# A nanobody against a Burkholderiaceae phage tail assembly protein

Target, the phage tail assembly protein: MSETKQGTMVDESGEVIVPLSKPLIDQEGKSHDKLVLKDPDTTTFVKIGDPFRMVPVDDGRSSSVELNRDRLLSYVSAVTGIHRPLLLTMSRKDISAVTDKMFSFFG

Starting nanobody, numbered sequentially: QVQLVESGGGLVQAGGSLRLSCAASGFTGTIYAMAWYRQAPGKEREWVAAIRILTKSKKYADSVKGRFTISRDNAKNTVYLQMNSLKPEDTAVYYCYVFGRMVYWGQGTQVTVSA

Modelled complex:
């Protein structure tokens, strides 16, 4: 485990661990009490596209960022290997946490 | 009030070094990444280097790999760009970039590399 102690665990490979409130059973019958997220590869990025849009703020130096959680979940599916319909069985709280952390790889 | 303050630009001979810094303050939300971009006259702004705050992962444009190093002072939300072995092609305005739930650009600092 990394020296990060609270909120988020980051391992030595730069992967981000997101604990789940209840176990998720994947398409192979394997139980997951956490998801391991990593930086998506270029092929995945080209296939799925930007998981956000920027809306310029009229101060000339800033933009608001709108998340696309649908695409973020597709990135989660790609990096975890868990089929998307099974990811949708997670609670809204777990989906929010997982997609927020998936977003941390972008920008 | 969000502020990005760049410093460290200037005139340097080819082969020399410069260290840019960008101090970020006033952010109320999570910052996901800090980065450097540059824009040469008549060209589009291009990405140079980035550091991911959570994973501490660093990435570089091919044109600067091995010569530039991005680093971060965790205590002060300050990012640095150490630029070594500078070439005339590195001449540009260098911009600090903060990515989070808001995106901010700095005002830029000029770097000029003479032959």
């Amino acid at each position: 485990m990394s020296e990060t102690k609270q909120g988020t665990m980051v391992d030595e490979s730069g992967e981000v661990i997101v604990p789940l409130s209840k176990p998720l059973i994947d398409q192979e019958g394997k139980s997951h009490d956490k998801l391991v997220l990593k930086d998506p590869d270029t092929t995945t990025f080209v296939k799925i596209g930007d998981p956000f849009r920027m809306v310029p703020v009229d101060d000339g130096r800033s933009s608001s960022v709108e998340l696309n959680r649908d695409r973020l979940l597709s990135y989660v599916s790609a990096v975890t290997g868990i089929h998307r319909p099974l990811l949708l069985t997670m609670s809204r709280k777990d989906i929010s946490a997982v997609t927020d952390k998936m977003f941390s790889f972008f920008g | 009030q969000v502020q990005l303050v760049e410093s460290g630009g200037g005139l340097v001979q080819a082969g020399g070094s410069l260290r840019l810094s960008c101090a970020a303050s006033g952010f109320t939300g999570t910052i996901y990444a800090m980065a450097w971009y540059r824009q040469a006259p008549g060209k589009e702004r291009e990405w140079v280097a980035a550091i991911r705050i959570l994973t501490k992962s660093k990435k570089y444009a091919d044109s600067v790999k091995g010569r530039f190093t991005i680093s971060r002072d965790n205590a002060k939300n300050t990012v640095y760009l150490q630029m070594n072995s500078l070439k005339p092609e590195d001449t540009a305005v260098y911009y600090c970039y903060v990515f989070g739930r808001m995106v901010y650009w700095g005002q830029g600092t000029q770097v000029t590399v003479s032959a």

All structures and binding outcomes here came from computational prediction, not from measurement.

## CDR3 and the neighbouring loops

Trial 1 replaced F to M at position 99 and M to F at position 102, both in the binder's CDR3. Predicted binding was reduced. Neither the start nor this variant docked convincingly, so no contacts explained the drop, and the start remained the working design.

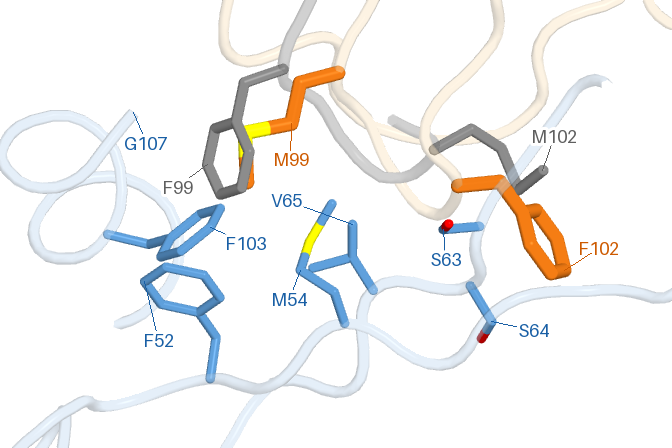
Binder F to M at 99 and M to F at 102 near target F52, M54, V65 and F103, with old side chains gray, new ones orange and target residues blue. In every panel, a dashed line is a polar contact in that particular model; some don't hold up in repeat predictions, and the text doesn't count them.

Trial 2, R to D at position 101, was predicted to be harmful. It reversed a charge in CDR3, but without a reliable pose I could not tie that to any target residue.

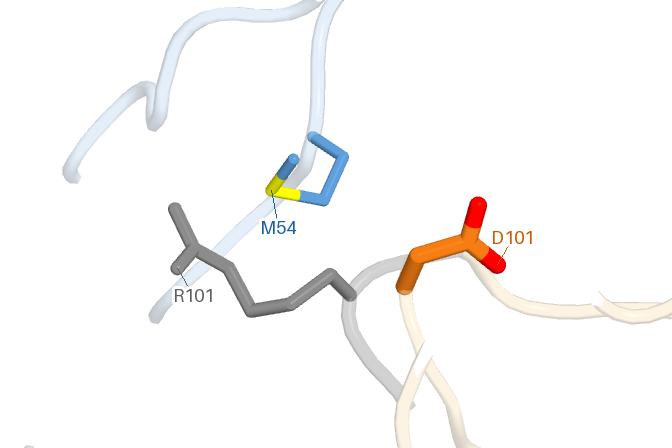
R to D at 101 near target M54, with the old binder overlaid on the new pose.

Trial 3 made F to M at position 99 alone, and this was expected to hurt. Docking stayed uncertain, though trading the ring for a flexible chain was evidently unfavorable by itself.

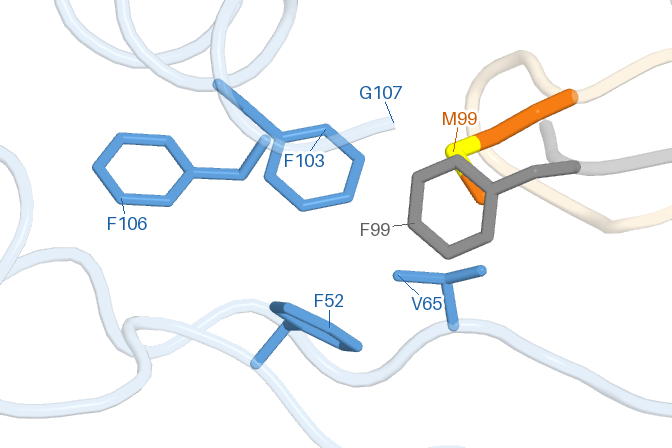
F to M at 99 near target F52, V65, F103 and F106.

Trial 4 paired R to Q at position 52, in CDR2, with R to F at position 101. The pair was predicted to be deleterious. It removed two positive charges, and no dependable pose showed which mattered.

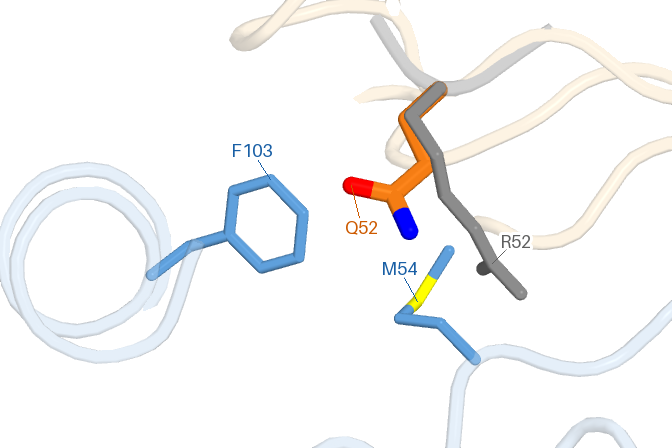
R to Q at 52 near target M54 and F103, with the old binder overlaid on the new pose.

In trial 5, G to Y at position 100 and M to Y at position 102 reduced predicted binding. The added aromatic bulk in CDR3 left the docking unresolved.

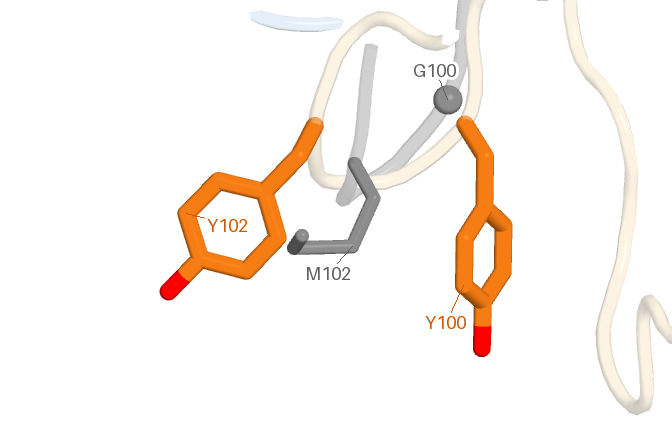
G to Y at 100 and M to Y at 102, with the old binder overlaid on the new pose and no target residue close enough to draw.

Trial 6 combined F to W at position 99 with Y to P at position 104 and was expected to hurt. A larger ring and a constrained backbone arrived together, again without a trustworthy pose. None of these replacements was carried forward.

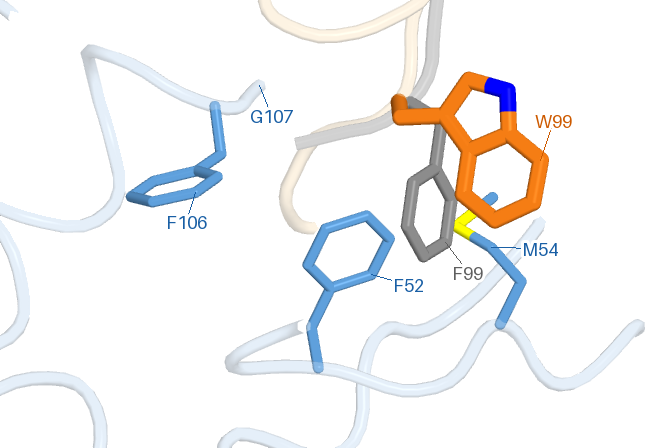
F to W at 99 near target F52, M54, F106 and G107, with the old binder overlaid on the new pose.

## CDR2 and the target's helix

Trial 7, L to I at position 54, improved predicted binding and became the working design. The binder now had a credible pose, with its I54 against S104 in the target's C-terminal helix. That contact hardly explained so subtle a replacement settling the docking.

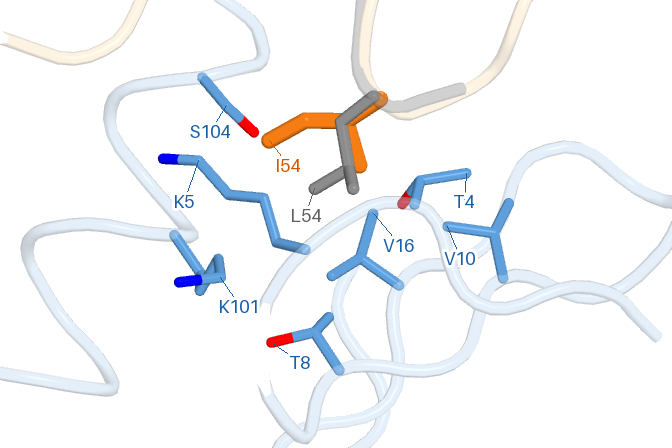
L to I at 54 near target V10, V16, K101 and S104.

Trial 8 reversed that, I to L at position 54, and added V to A at position 103. This was predicted to be beneficial and was kept. Binder I54 had touched target S104, whereas L54 lay against target K101. Binder A103 lost valine's packing on target M54 but retained the backbone hydrogen bond to target S63. Since alanine was now the only difference from the start, it accounted for the gain over that design, perhaps by letting CDR3 sit more easily along the target strand.

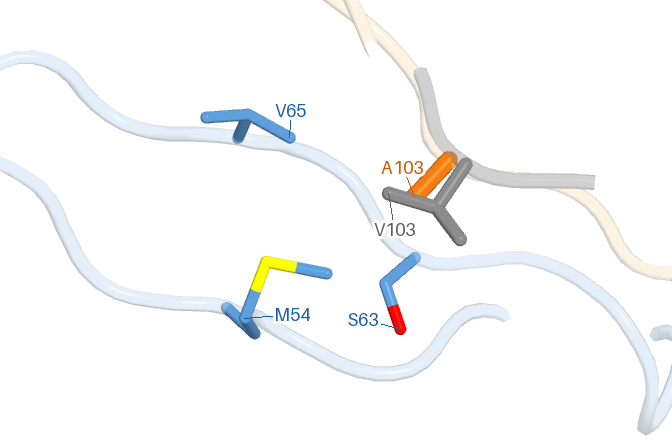
V to A at 103 near target M54, S63 and V65.

## Along the target's strand and helix

In trial 9, R to F at position 101 was predicted to be harmful, and it was dropped. Binder R101 had made a backbone hydrogen bond to target V65 and packed on target L67, close to the like charge of target R69. Phenylalanine might have seemed a better match, yet the pose became unreliable, which those contacts did not explain.

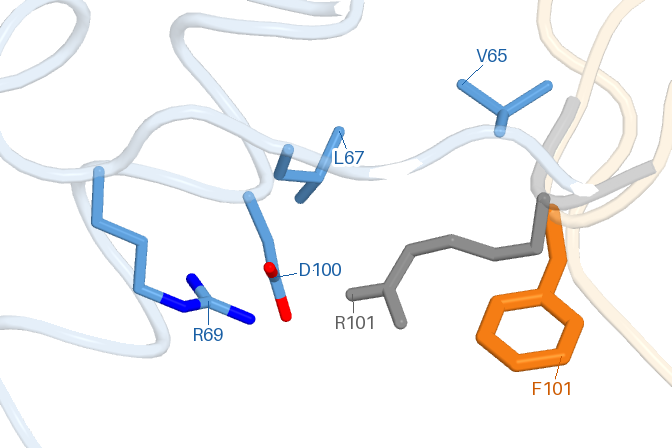
R to F at 101 near target V65, L67 and R69.

Trial 10 made Y to W at position 32, in CDR1, and L to G at position 54. Predicted binding was greatly reduced. Binder Y32 had rested on target F103 and S104, and binder L54 on target K101. With one helix contact enlarged and the other stripped of its side chain, the docking lost definition; either could have been responsible.

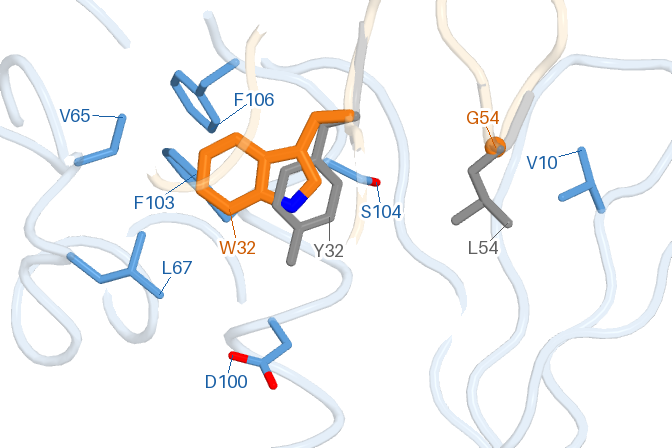
Y to W at 32 and L to G at 54, overlaid on the earlier pose near target V10, F103 and S104.

Trial 11, Y to H at position 104, was expected to help and joined the working design. The tyrosine had packed against target R61 and S62, while the histidine hydrogen-bonded to S62. A smaller polar ring seemed to suit this polar entry to the strand.

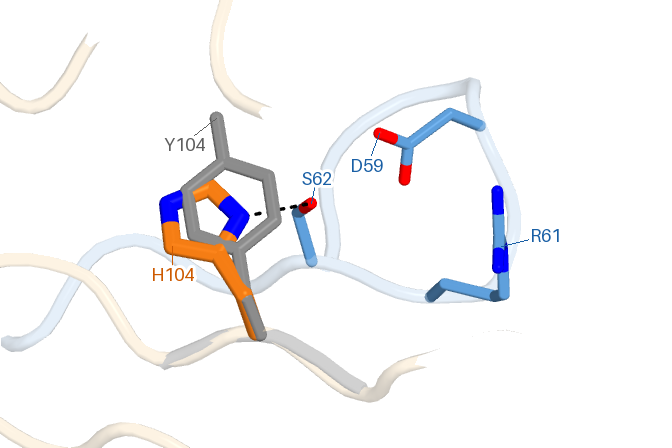
Y to H at 104 near target D59, R61 and S62.

Trial 12 combined T to P at position 30 with R to F at position 101. Predicted binding was improved, and both were carried forward. Binder F101 preserved arginine's contacts with target V65 and L67, added packing on target F103 and removed the positive charge near target R69. Binder Y32 and R52 gained hydrogen bonds to the backbone of target D100 and S104, respectively, while CDR2 lost its packing on target V10 and F106.

Neither residue at binder position 30 touched the target steadily. Given trial 9, phenylalanine apparently depended on context: proline may have stiffened CDR1, or binder H104 may have steadied CDR3.

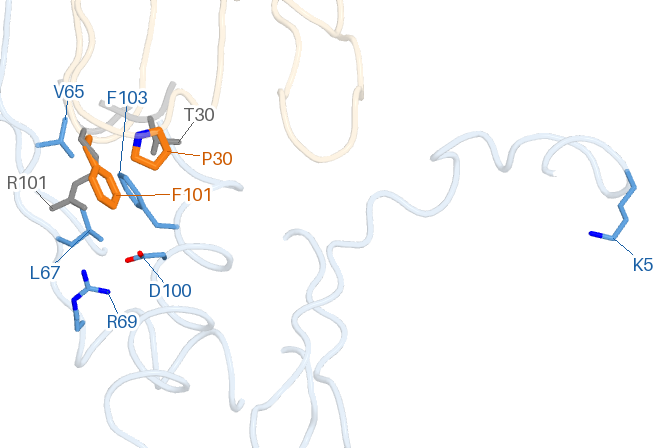
R to F at 101 and T to P at 30, with target V65, L67, R69 and F103.

## The target's C-terminus and nearby contacts

Trial 13, R to N at position 52 with F to R at position 101, was predicted to be strongly deleterious. Binder R52 had hydrogen-bonded to the backbone of target S104, F106 and G107 and packed on target F105. Replacing it while also giving up the binder's F101 ring left no convincing pose.

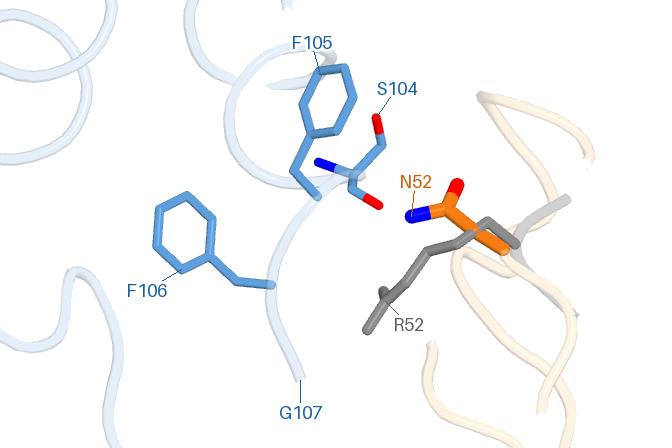
R to N at 52, overlaid on the earlier pose near target S104, F105, F106 and G107.

Trial 14 made Y to K at position 32 and H to Q at position 104, which was expected to hurt badly. Binder Y32 had combined helix packing with its bond to target D100, and binder H104 had engaged target R61 and S62. Flexible chains replaced both rings and the docking became uncertain, though their effects could not be separated.

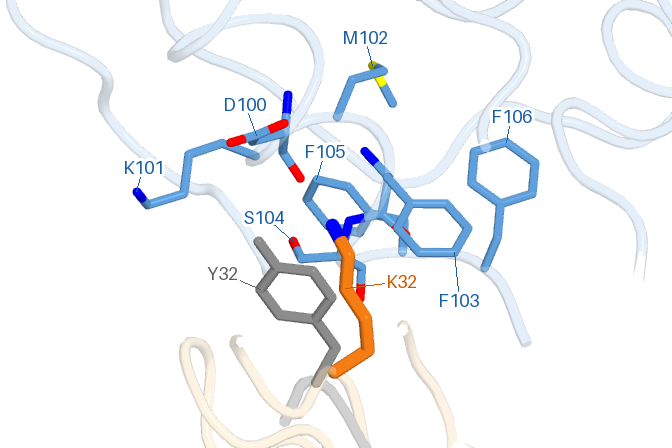
Y to K at 32, overlaid on the earlier pose near target D100, F103 and S104.

In trial 15, R to N at position 52 alone sharply reduced predicted binding. The pose again became unreliable, so this replacement could have sufficed for the loss in trial 13. Arginine's long, positive side chain suits the exposed backbone oxygens at a helix end and chain terminus; asparagine probably lacked both the reach and the charge.

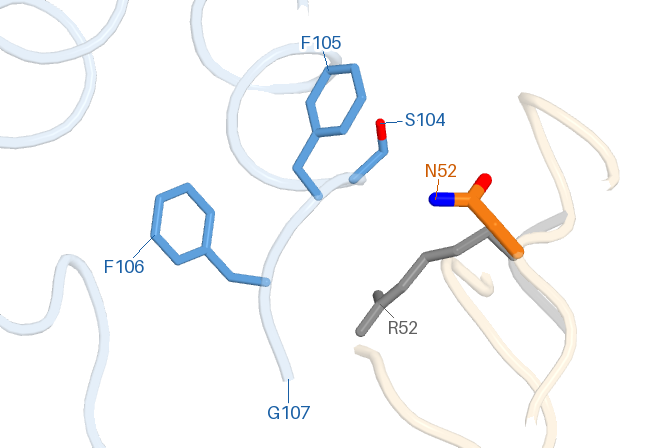
R to N at 52, overlaid on the earlier pose near target S104 through G107.

## The margins of the interface

Trial 16, Y to H at position 97 with G to E at position 100, was predicted to be very harmful. Binder Y97 had only grazed target M54, and binder G100 target V65 and F103, yet the pose no longer held. Glutamate may have put charge and bulk into a tight hydrophobic spot, but the histidine could also have contributed.

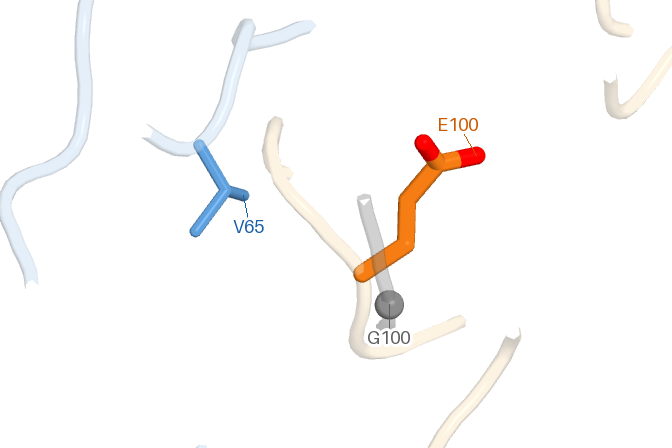
G to E at 100, overlaid on the earlier pose near target V65.

Trial 17 brought A to T at position 33 and M to S at position 102. The pair was predicted to be beneficial and entered the working design. Binder T33 brushed target F106 and G107, where alanine had made no steady contact, while binder S102, like methionine, only skimmed target S63 and V65. Binder R52 moved a hydrogen bond from the backbone of target S104 to F105 and packed on F106, and binder H104 shifted its packing from target R61 to S62. The benefit may have come from this reseating, with neither replacement isolated.

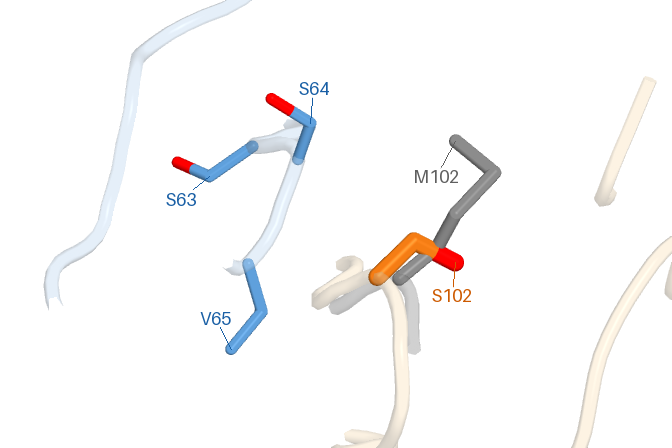
M to S at 102 near target S63, S64 and V65.

For trial 18, S to R at position 102, predicted binding was reduced, so serine stayed. Arginine reached target V57, D58 and more of the strand, but only glancingly and without a salt bridge. Binder H104 shifted its packing back from target S62 to R61, which binder Q107 no longer touched. The extra length apparently disturbed its neighbours for little return.

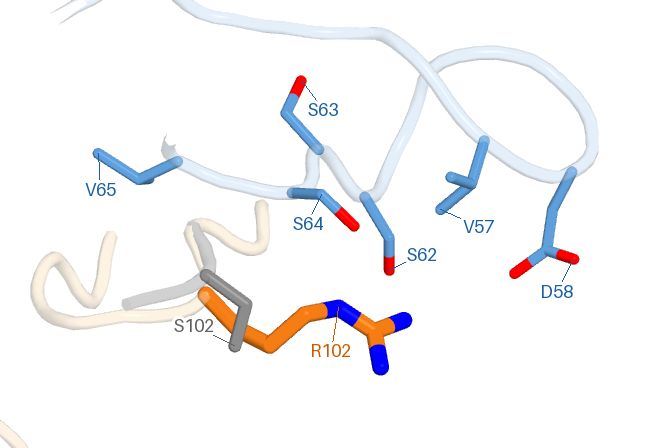
S to R at 102 near target V57, D58 and S62 through V65.

Trial 19, T to L at position 55, was expected to hurt substantially and was not kept. Threonine had packed on target G14 and F105; leucine retained F105 and exchanged G14 for V16. Binder R52 meanwhile lost its hydrogen bonds to target F106 and G107 and its packing on F106. The larger side chain probably displaced CDR2 from the terminus.

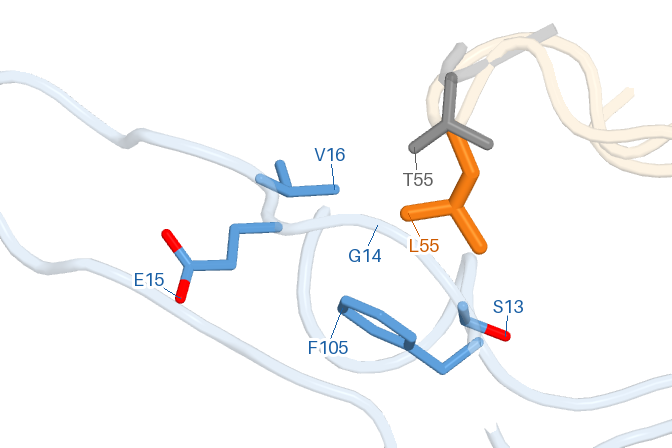
T to L at 55 near target G14, V16 and F105, with the old binder overlaid on the new pose.

## What this target wants

The best design came from trial 17: QVQLVESGGGLVQAGGSLRLSCAASGFTGPIYTMAWYRQAPGKEREWVAAIRILTKSKKYADSVKGRFTISRDNAKNTVYLQMNSLKPEDTAVYYCYVFGFSAHWGQGTQVTVSA

It differed from the start at P30, T33, F101, S102, A103 and H104. Its predicted binding was greatly improved, although the modelled interface was only moderately certain.

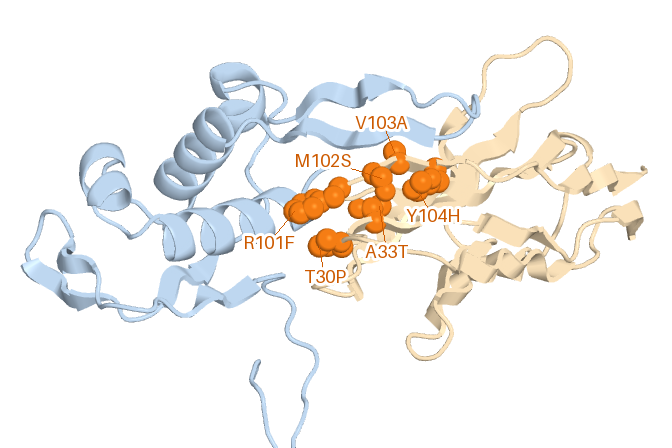
The whole final complex, with the target pale blue, the binder pale orange and side chains differing from the start as orange spheres.

At the target's C-terminus, the predictions favored the reach and charge of binder R52, with a compact T55 nearby. Binder Y32 and L54 covered the helix, and binder K59, never varied, formed a salt bridge with target D39.

Over the hydrophobic patch, they favored phenylalanine at binder position 99, packed against target F52, M54, V65, F103, F106 and G107. A second phenylalanine at binder position 101 suited target L67 and F103, but only in the later background.

Along the strand, binder F101, A103 and W105 made backbone hydrogen bonds to target V65, S63 and R61. The predictions favored small side chains at binder positions 102 and 103, and histidine at 104 to bond with target S62. They argued against shortening binder R52, enlarging T55, putting methionine at 99 or arginine at 102 and, less certainly, adding a side chain at G100.